# Binder mutations along the strands and helix of a Cellvibrionales thioesterase domain-containing protein

This site on a thioesterase domain-containing protein from Cellvibrionales posed a mixed chemical problem. A binder had to cover hydrophobic side chains spread over strands, a loop and a helix, while accommodating the backbone groups and polar residues among them. All structures and binding outcomes described here were computed, and none was measured.

Target sequence: MQFVVRSVELVYQKPAVLDDILDISANLTKLSKVSFEMQQNIFRDGDLLVEAKVKIACISNDVKRPLAFPEEIHQTLKKYVC

Starting minibinder, 67 residues: ERVVPVVAERTEDGETFKFKLDDAKPGETVIARVRLTDGDEVLAEFRLRITVEATDDGLYLIFEFLN

Here is the predicted structure of the unmutated complex.
Amino acid sequence: MQFVVRSVELVYQKPAVLDDILDISANLTKLSKVSFEMQQNIFRDGDLLVEAKVKIACISNDVKRPLAFPEEIHQTLKKYVC
Amino acid sequence: ERVVPVVAERTEDGETFKFKLDDAKPGETVIARVRLTDGDEVLAEFRLRITVEATDDGLYLIFEFLN
């Protein structure tokens, strides 16, 4: 079983520079049997710098076909869908 | 690629992850590992790849979101 990033949509609101102290939020927004979507935002002192929508899929290592999450993992992920 | 320290901080809206990249060189690429937890249980781990880009205006960070 392997997780792969299917896509990332980025919006850069403001630049981040070296020495910034950065905060990352990670929110699970969609869940299926074979994939999930995250909204991951980067802040500096509460100021939004980067918005990212990240789509992640579960695939088999052998044949690169969609693979359903093990039930335990799927039920755990389901708790955190916003 | 080296890994930078990431500190989880609980806020009123949930858990956030704080880090600072203060010893990187232009062109350097580093990994921030972000772990989403529920108590002692690790729910997910995400990797953020950060590249330092030198410009006329200073050193800027380029972010790549990895699984």

In the starting model, binder strand 3 paired with the backbone of target L22 and I24. Binder strand 6 followed the target loop around A16 and reached across the target's sheet, while strands 4 and 5 met the helix bearing target Y80. Each mutant was made from and compared with the reference, the best design up to that point. Mutations always refer to the binder.

## The target loop and helix

E41H/L61M ranked lower than the starting design. Binder E41, on strand 5, had made no stable contact, whereas L61, on strand 6, had lain against target A16, V17 and L18. The mutant could not be placed reliably on the target, so its contacts offered no explanation.

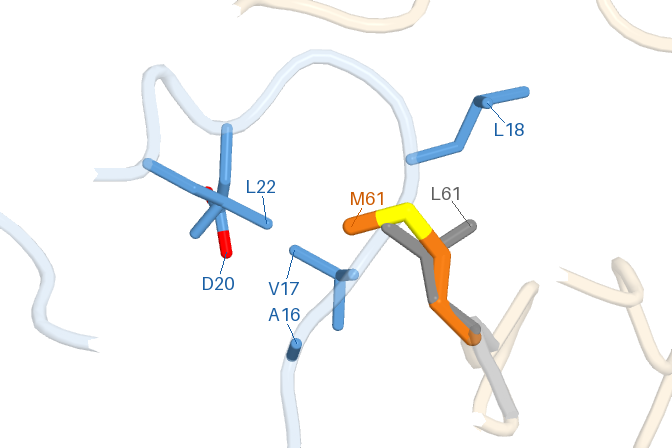
L61M beside target A16, V17 and L18, with the old side chain gray, the new one orange and target residues blue. Dashes in these pictures mark polar contacts in a single prediction; some don't hold up in repeat predictions, and the text doesn't count them.

E15F/E41L outperformed the starting design in silico by a wide margin and became the reference. Neither glutamate had engaged the target consistently. On binder strand 3, F15 now rested against target Y80 and formed a backbone hydrogen bond with A26, while binder L41 covered E72, I73 and T76 of the target helix. Replacing carboxylates with hydrophobic groups probably buried more of the helix, although neither mutation's share could be separated.

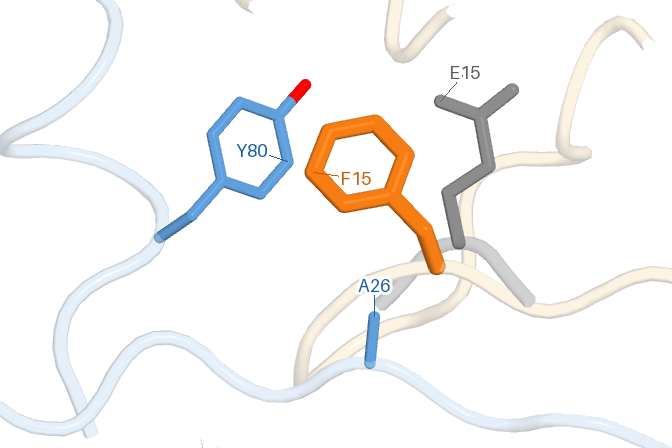
E15F near target A26 and Y80, with the old binder superimposed on the new pose.

With F19Y/D38E/L61R, the modelled interaction became much weaker. Binder Y19 and E38 kept the contacts of their predecessors. R61, however, touched only target A16, losing the backbone bond there along with V17 and L18, and binder L59 lost its backbone bond to target L18. A charged side chain may have unsettled the pairing with this nonpolar stretch of loop.

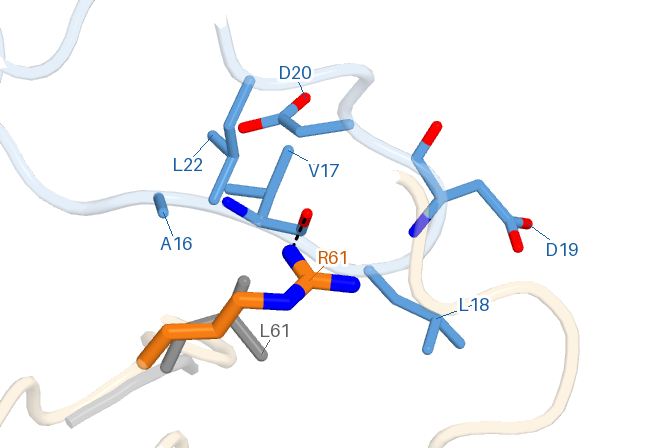
L61R at the target loop containing A16, V17 and L18.

## Strand 6 across the target sheet

F63P was predicted to be severely damaging. Binder F63 had occupied a pocket lined by target Y12, A16, L22, I42 and V50. Proline retained Y12, including the backbone hydrogen bond, and I42, but no longer reached the rest. As the only mutation, it accounted for the decline, most likely because its small ring left the hydrophobic pocket underfilled.

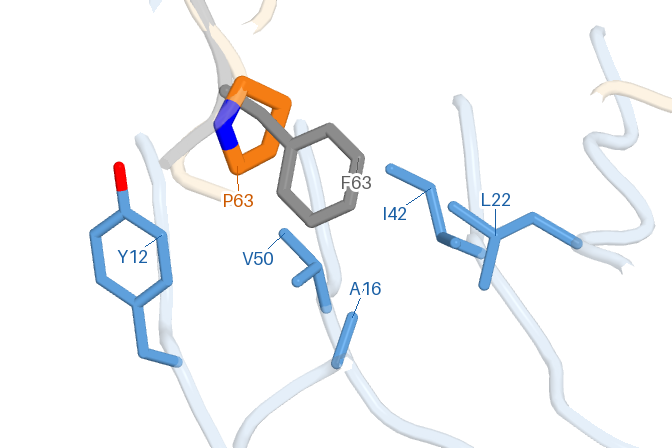
F63P among target Y12, A16, L22, I42 and V50.

R10L/D13E/F63E ranked far below the reference. Binder E63 exchanged the pocket contacts for target L10 and a hydrogen bond to Q40. On binder strand 2, R10L gave up a hydrogen bond to target Y80 but kept touching it and reached L28, while loop position 13 stayed peripheral. The cost of placing a carboxylate in nonpolar surroundings seemed the likeliest cause.

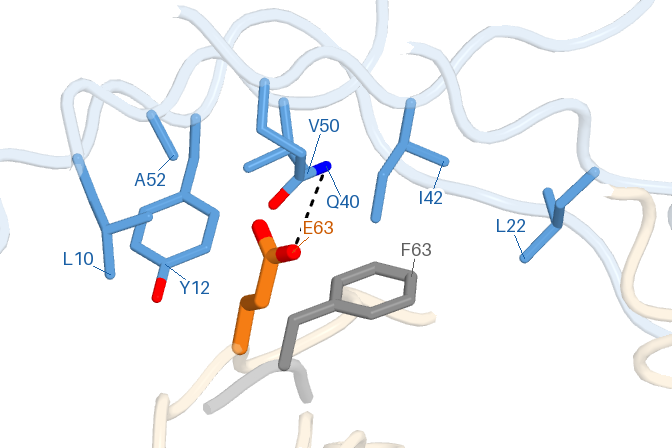
F63E with target L10, Y12, L22, Q40 and I42.

F65Y made the modelled interaction much stronger and was carried forward. Binder F65 had sat against target V8, L10, Q40, A52 and V54. Tyrosine traded L10 for V5, kept the others and added a hydrogen bond to Q40. Its hydroxyl apparently satisfied a polar amide within an otherwise hydrophobic patch while the ring continued to cover that surface.

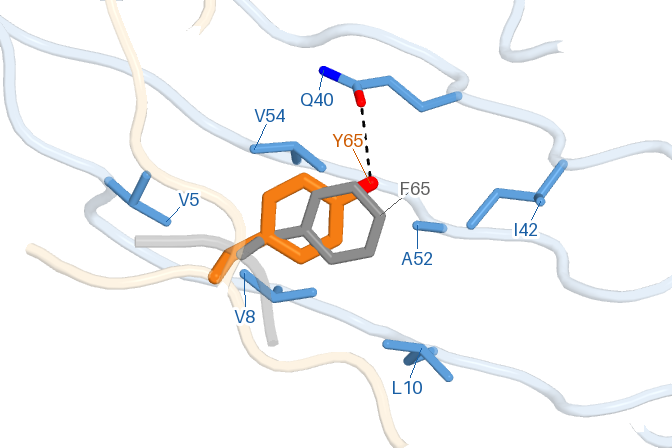
F65Y among target V5, V8, L10, Q40, A52 and V54.

## The paired strands and flanking loops

D13Y/L59M was predicted to be tolerated, with no clear gain, and was not kept. Binder position 13 still only grazed the target. On strand 6, M59 reproduced both the leucine's backbone bond and its nonpolar contact with target L18, so the longer chain appeared to add nothing.

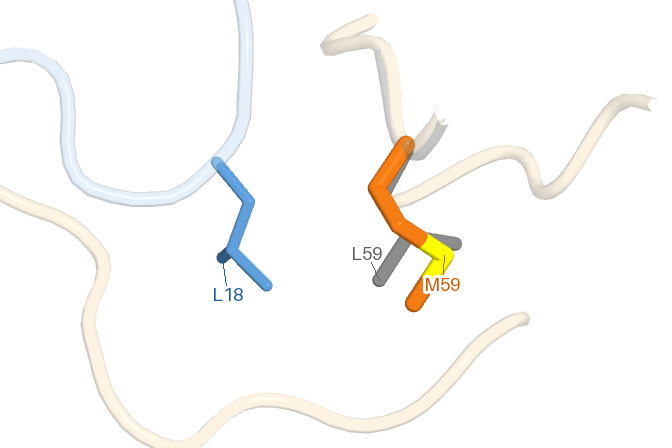
L59M next to target L18.

F17Y/L21V/L66V ranked higher and became the reference. Binder Y17, on strand 3, preserved the backbone pairing and side-chain contact with target I24 and added a hydrogen bond to Q40. Binder V21 met target L18 and D19 as leucine had, and position 66 remained marginal, though neighbouring N67 gained contacts with target V4 and V5. The bond to Q40 was a plausible contributor, but no mutant isolated it.

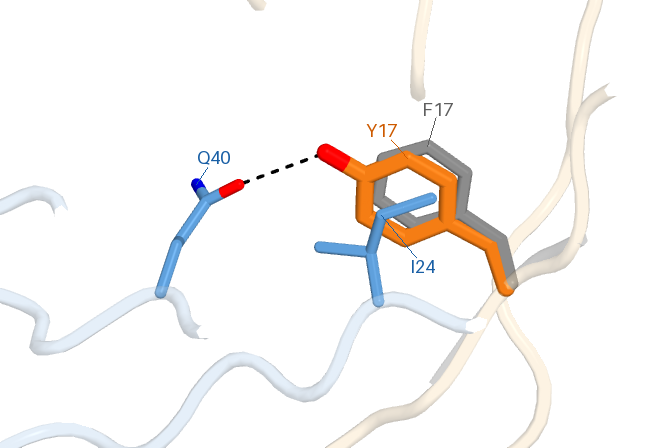
F17Y beside target I24 and Q40.

## The hydrophobic face of the sheet

L41I/A44V/F63A underperformed badly in silico. Binder A63 only brushed target Y12, leaving the phenylalanine's pocket vacant. On binder strand 5, I41 kept target E72 but lost I73 and T76, while V44 extended from target F36 to F3 and I56. The empty pocket agreed with the F63P result, although poorer helix coverage may also have contributed.

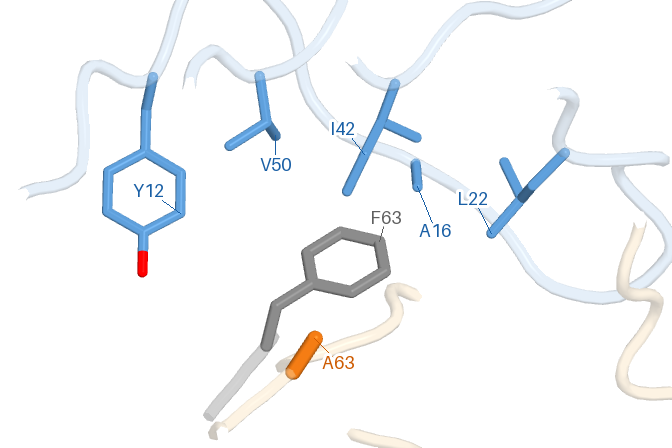
F63A among target Y12, A16, L22, I42 and V50.

For K20V/Y65S, the modelled interaction weakened sharply. Binder S65 reached only target V5, losing V8, A52, V54 and the bond to Q40. In the binder loop, V20 kept target D19 and added I21. Loss of the tyrosine was therefore the likelier cause: serine offered a hydroxyl without the ring that had positioned it and covered the sheet.

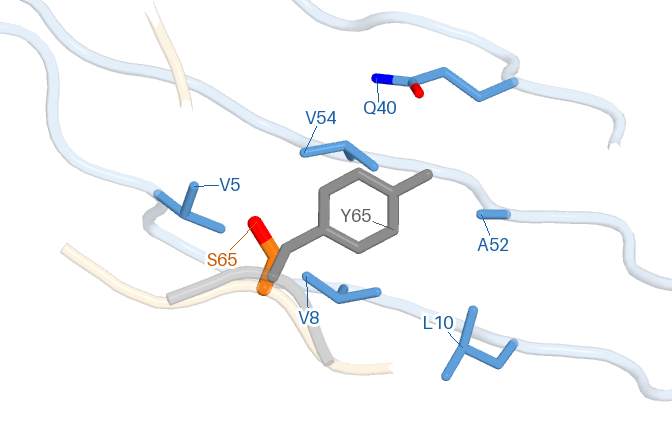
Y65S with target V5, V8, Q40, A52 and V54.

## Around target K79 and Y80

V21N/D38Y/V66Y ranked much lower. Binder D38, on strand 4, had formed a salt bridge with target K79 and a hydrogen bond with Y80. Tyrosine stayed against target T76 and Y80 but made neither polar link. Binder N21 also lost its hold on target L18 and D19, while Y66 remained marginal. Either the helix or the loop changes could have driven the decline.

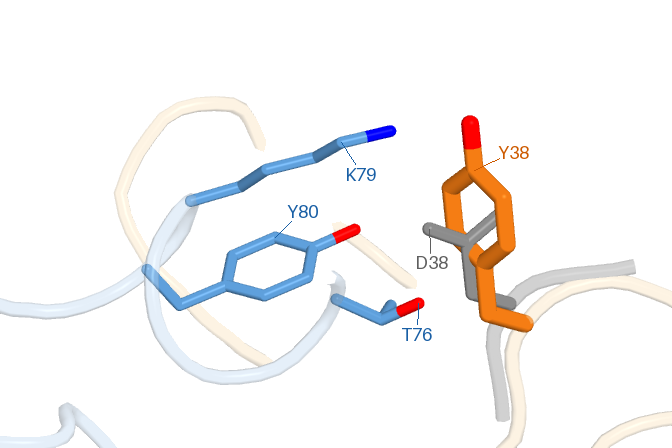
D38Y facing target T76, K79 and Y80.

R10I/D13Y ranked about level with the reference, which stayed in place. Binder R10 had leaned on target Y80 and hydrogen-bonded to it, but had also sat near the positive charge of K79. I10 scarcely reached Y80, and binder Y13 lacked the aspartate's backbone bond to target N27. These contacts may have mattered little, or relief of repulsion may have offset their loss.

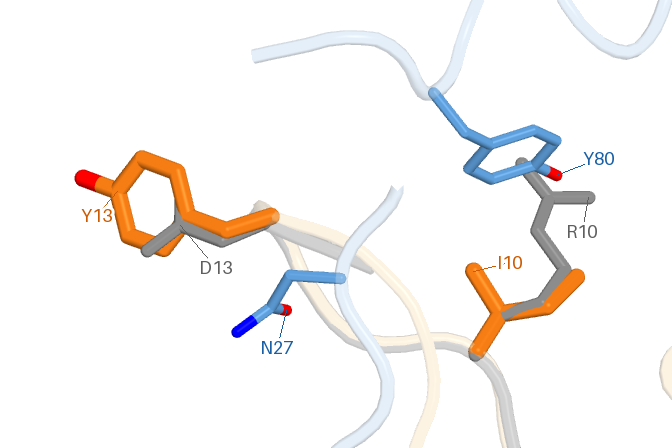
R10I and D13Y near target N27 and Y80.

F15E/V21L/L61V was predicted to be highly damaging. Binder E15 kept the backbone bond to target A26 but lost Y80, suggesting that the phenylalanine's particular role was to cover that ring. Binder V61 touched only target A16, without its backbone bond, and binder L21 bonded to the backbone of target D19 and D20 but left L18. Both helix and loop lost nonpolar cover, so no single mutation could be blamed.

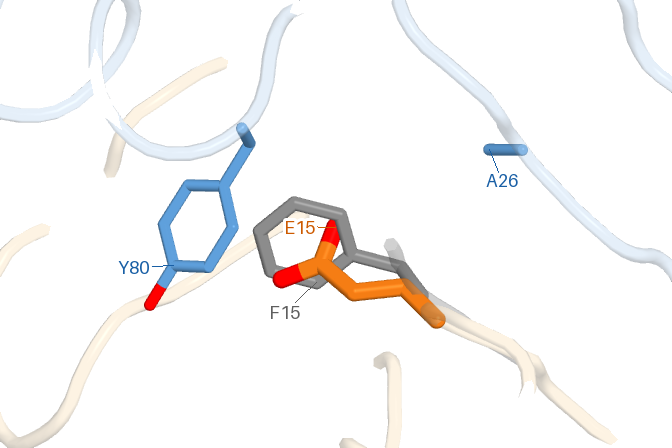
F15E beside target A26 and Y80.

F15M/D38M fell far below the reference in the ranking. Methionine at binder position 15 kept the pairing with target A26 but did not replace the ring against Y80. At position 38, it touched target T76 and Y80 without the aspartate's salt bridge or hydrogen bond. Binder Y17 also lost its bond to target Q40. Hydrophobic character alone seemed insufficient at this end of the helix.

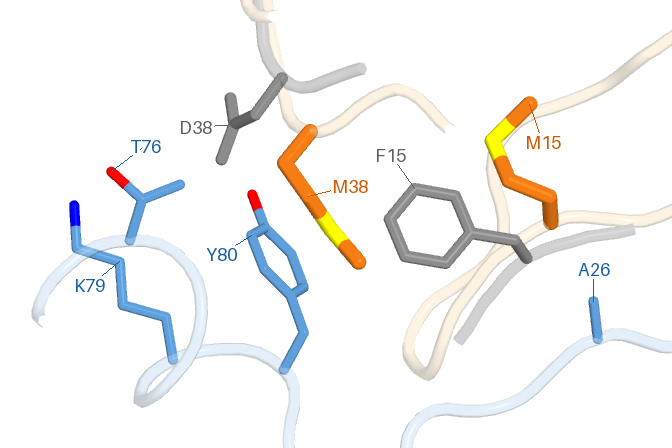
D38M and F15M with target A26, T76, K79 and Y80.

## Strand 3 and the adjoining target loop

K18R/D22T/L59P left the modelled interaction essentially unchanged and was not adopted. Binder R18 preserved the salt bridge to target D23 and lay against I21, while T22 gave up only glancing contacts. Binder P59 retained the backbone bond and nonpolar contact with target L18, consistent with proline's carbonyl still accepting a hydrogen bond. Binder V21 lost its backbone bond to target D19 without evident net cost.

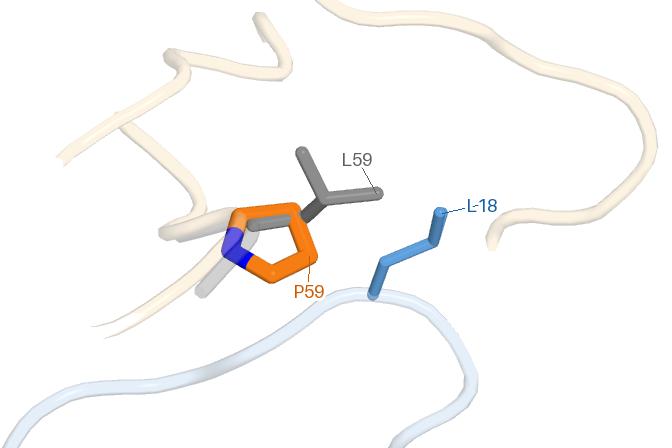
L59P next to target L18.

F19W/L41N/N67H strongly underperformed the reference in silico. Binder W19 maintained the pairing with target L22, and terminal H67 kept the contacts with target V4 and V5. Binder N41, in contrast, lost target I73 and T76 and hardly met E72, and the salt bridge from binder D38 to target K79 disappeared. This pointed to a loosened grip on the helix, though a cost from the bulky tryptophan could not be excluded.

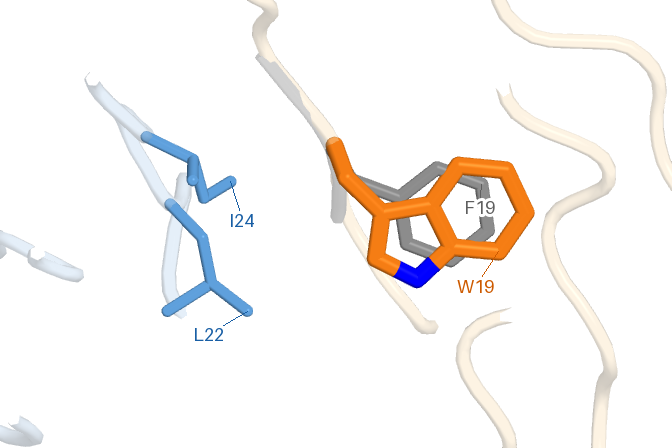
F19W alongside target L22 and I24.

D13N/Y17F/F19I was predicted to be neutral, and the reference was retained. Binder F17 lost the hydrogen bond to target Q40, and N13 lost the backbone bond to target N27. Binder I19 kept the pairing with target L22 and gained contact with I24. Either that contact compensated, or the Y17 hydroxyl mattered less than the earlier gain had suggested.

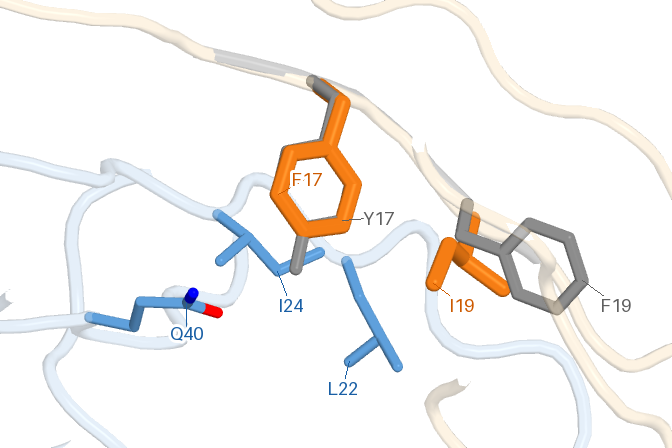
Y17F and F19I with target L22, I24 and Q40.

## The whole interface

The best design carried E15F/F17Y/L21V/E41L/F65Y/L66V. It ranked far higher than the start, and its interface was predicted with confidence.

Final sequence: ERVVPVVAERTEDGFTYKFKVDDAKPGETVIARVRLTDGDLVLAEFRLRITVEATDDGLYLIFEYVN

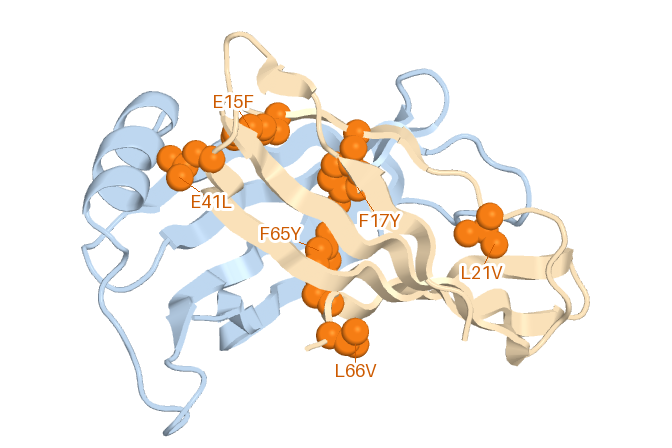
The final complex, with the target pale blue, the binder pale orange and side chains that differ from the start shown as orange spheres.

The predictions favored a binder that paired its backbone with the target along strands 3 and 6 and set aromatic rings into the target's sheet. The clearest evidence concerned binder F63, in the pocket around target L22, I42 and V50, and binder Y65, which combined nonpolar cover with a hydrogen bond to target Q40. Combined mutations also supported binder F15 against target Y80, binder L41 along the helix, binder D38 opposite target K79 and Y80, and binder L61 against the loop. Binder positions 13 and 59 accepted varied side chains, and the need for a hydroxyl at 17 remained uncertain.

The predictions disfavored small or charged residues at binder position 63. With less certainty about individual causes, they also disfavored designs that removed the ring at 15 or 65, neutralized 38, made 41 polar or replaced the leucine at 61.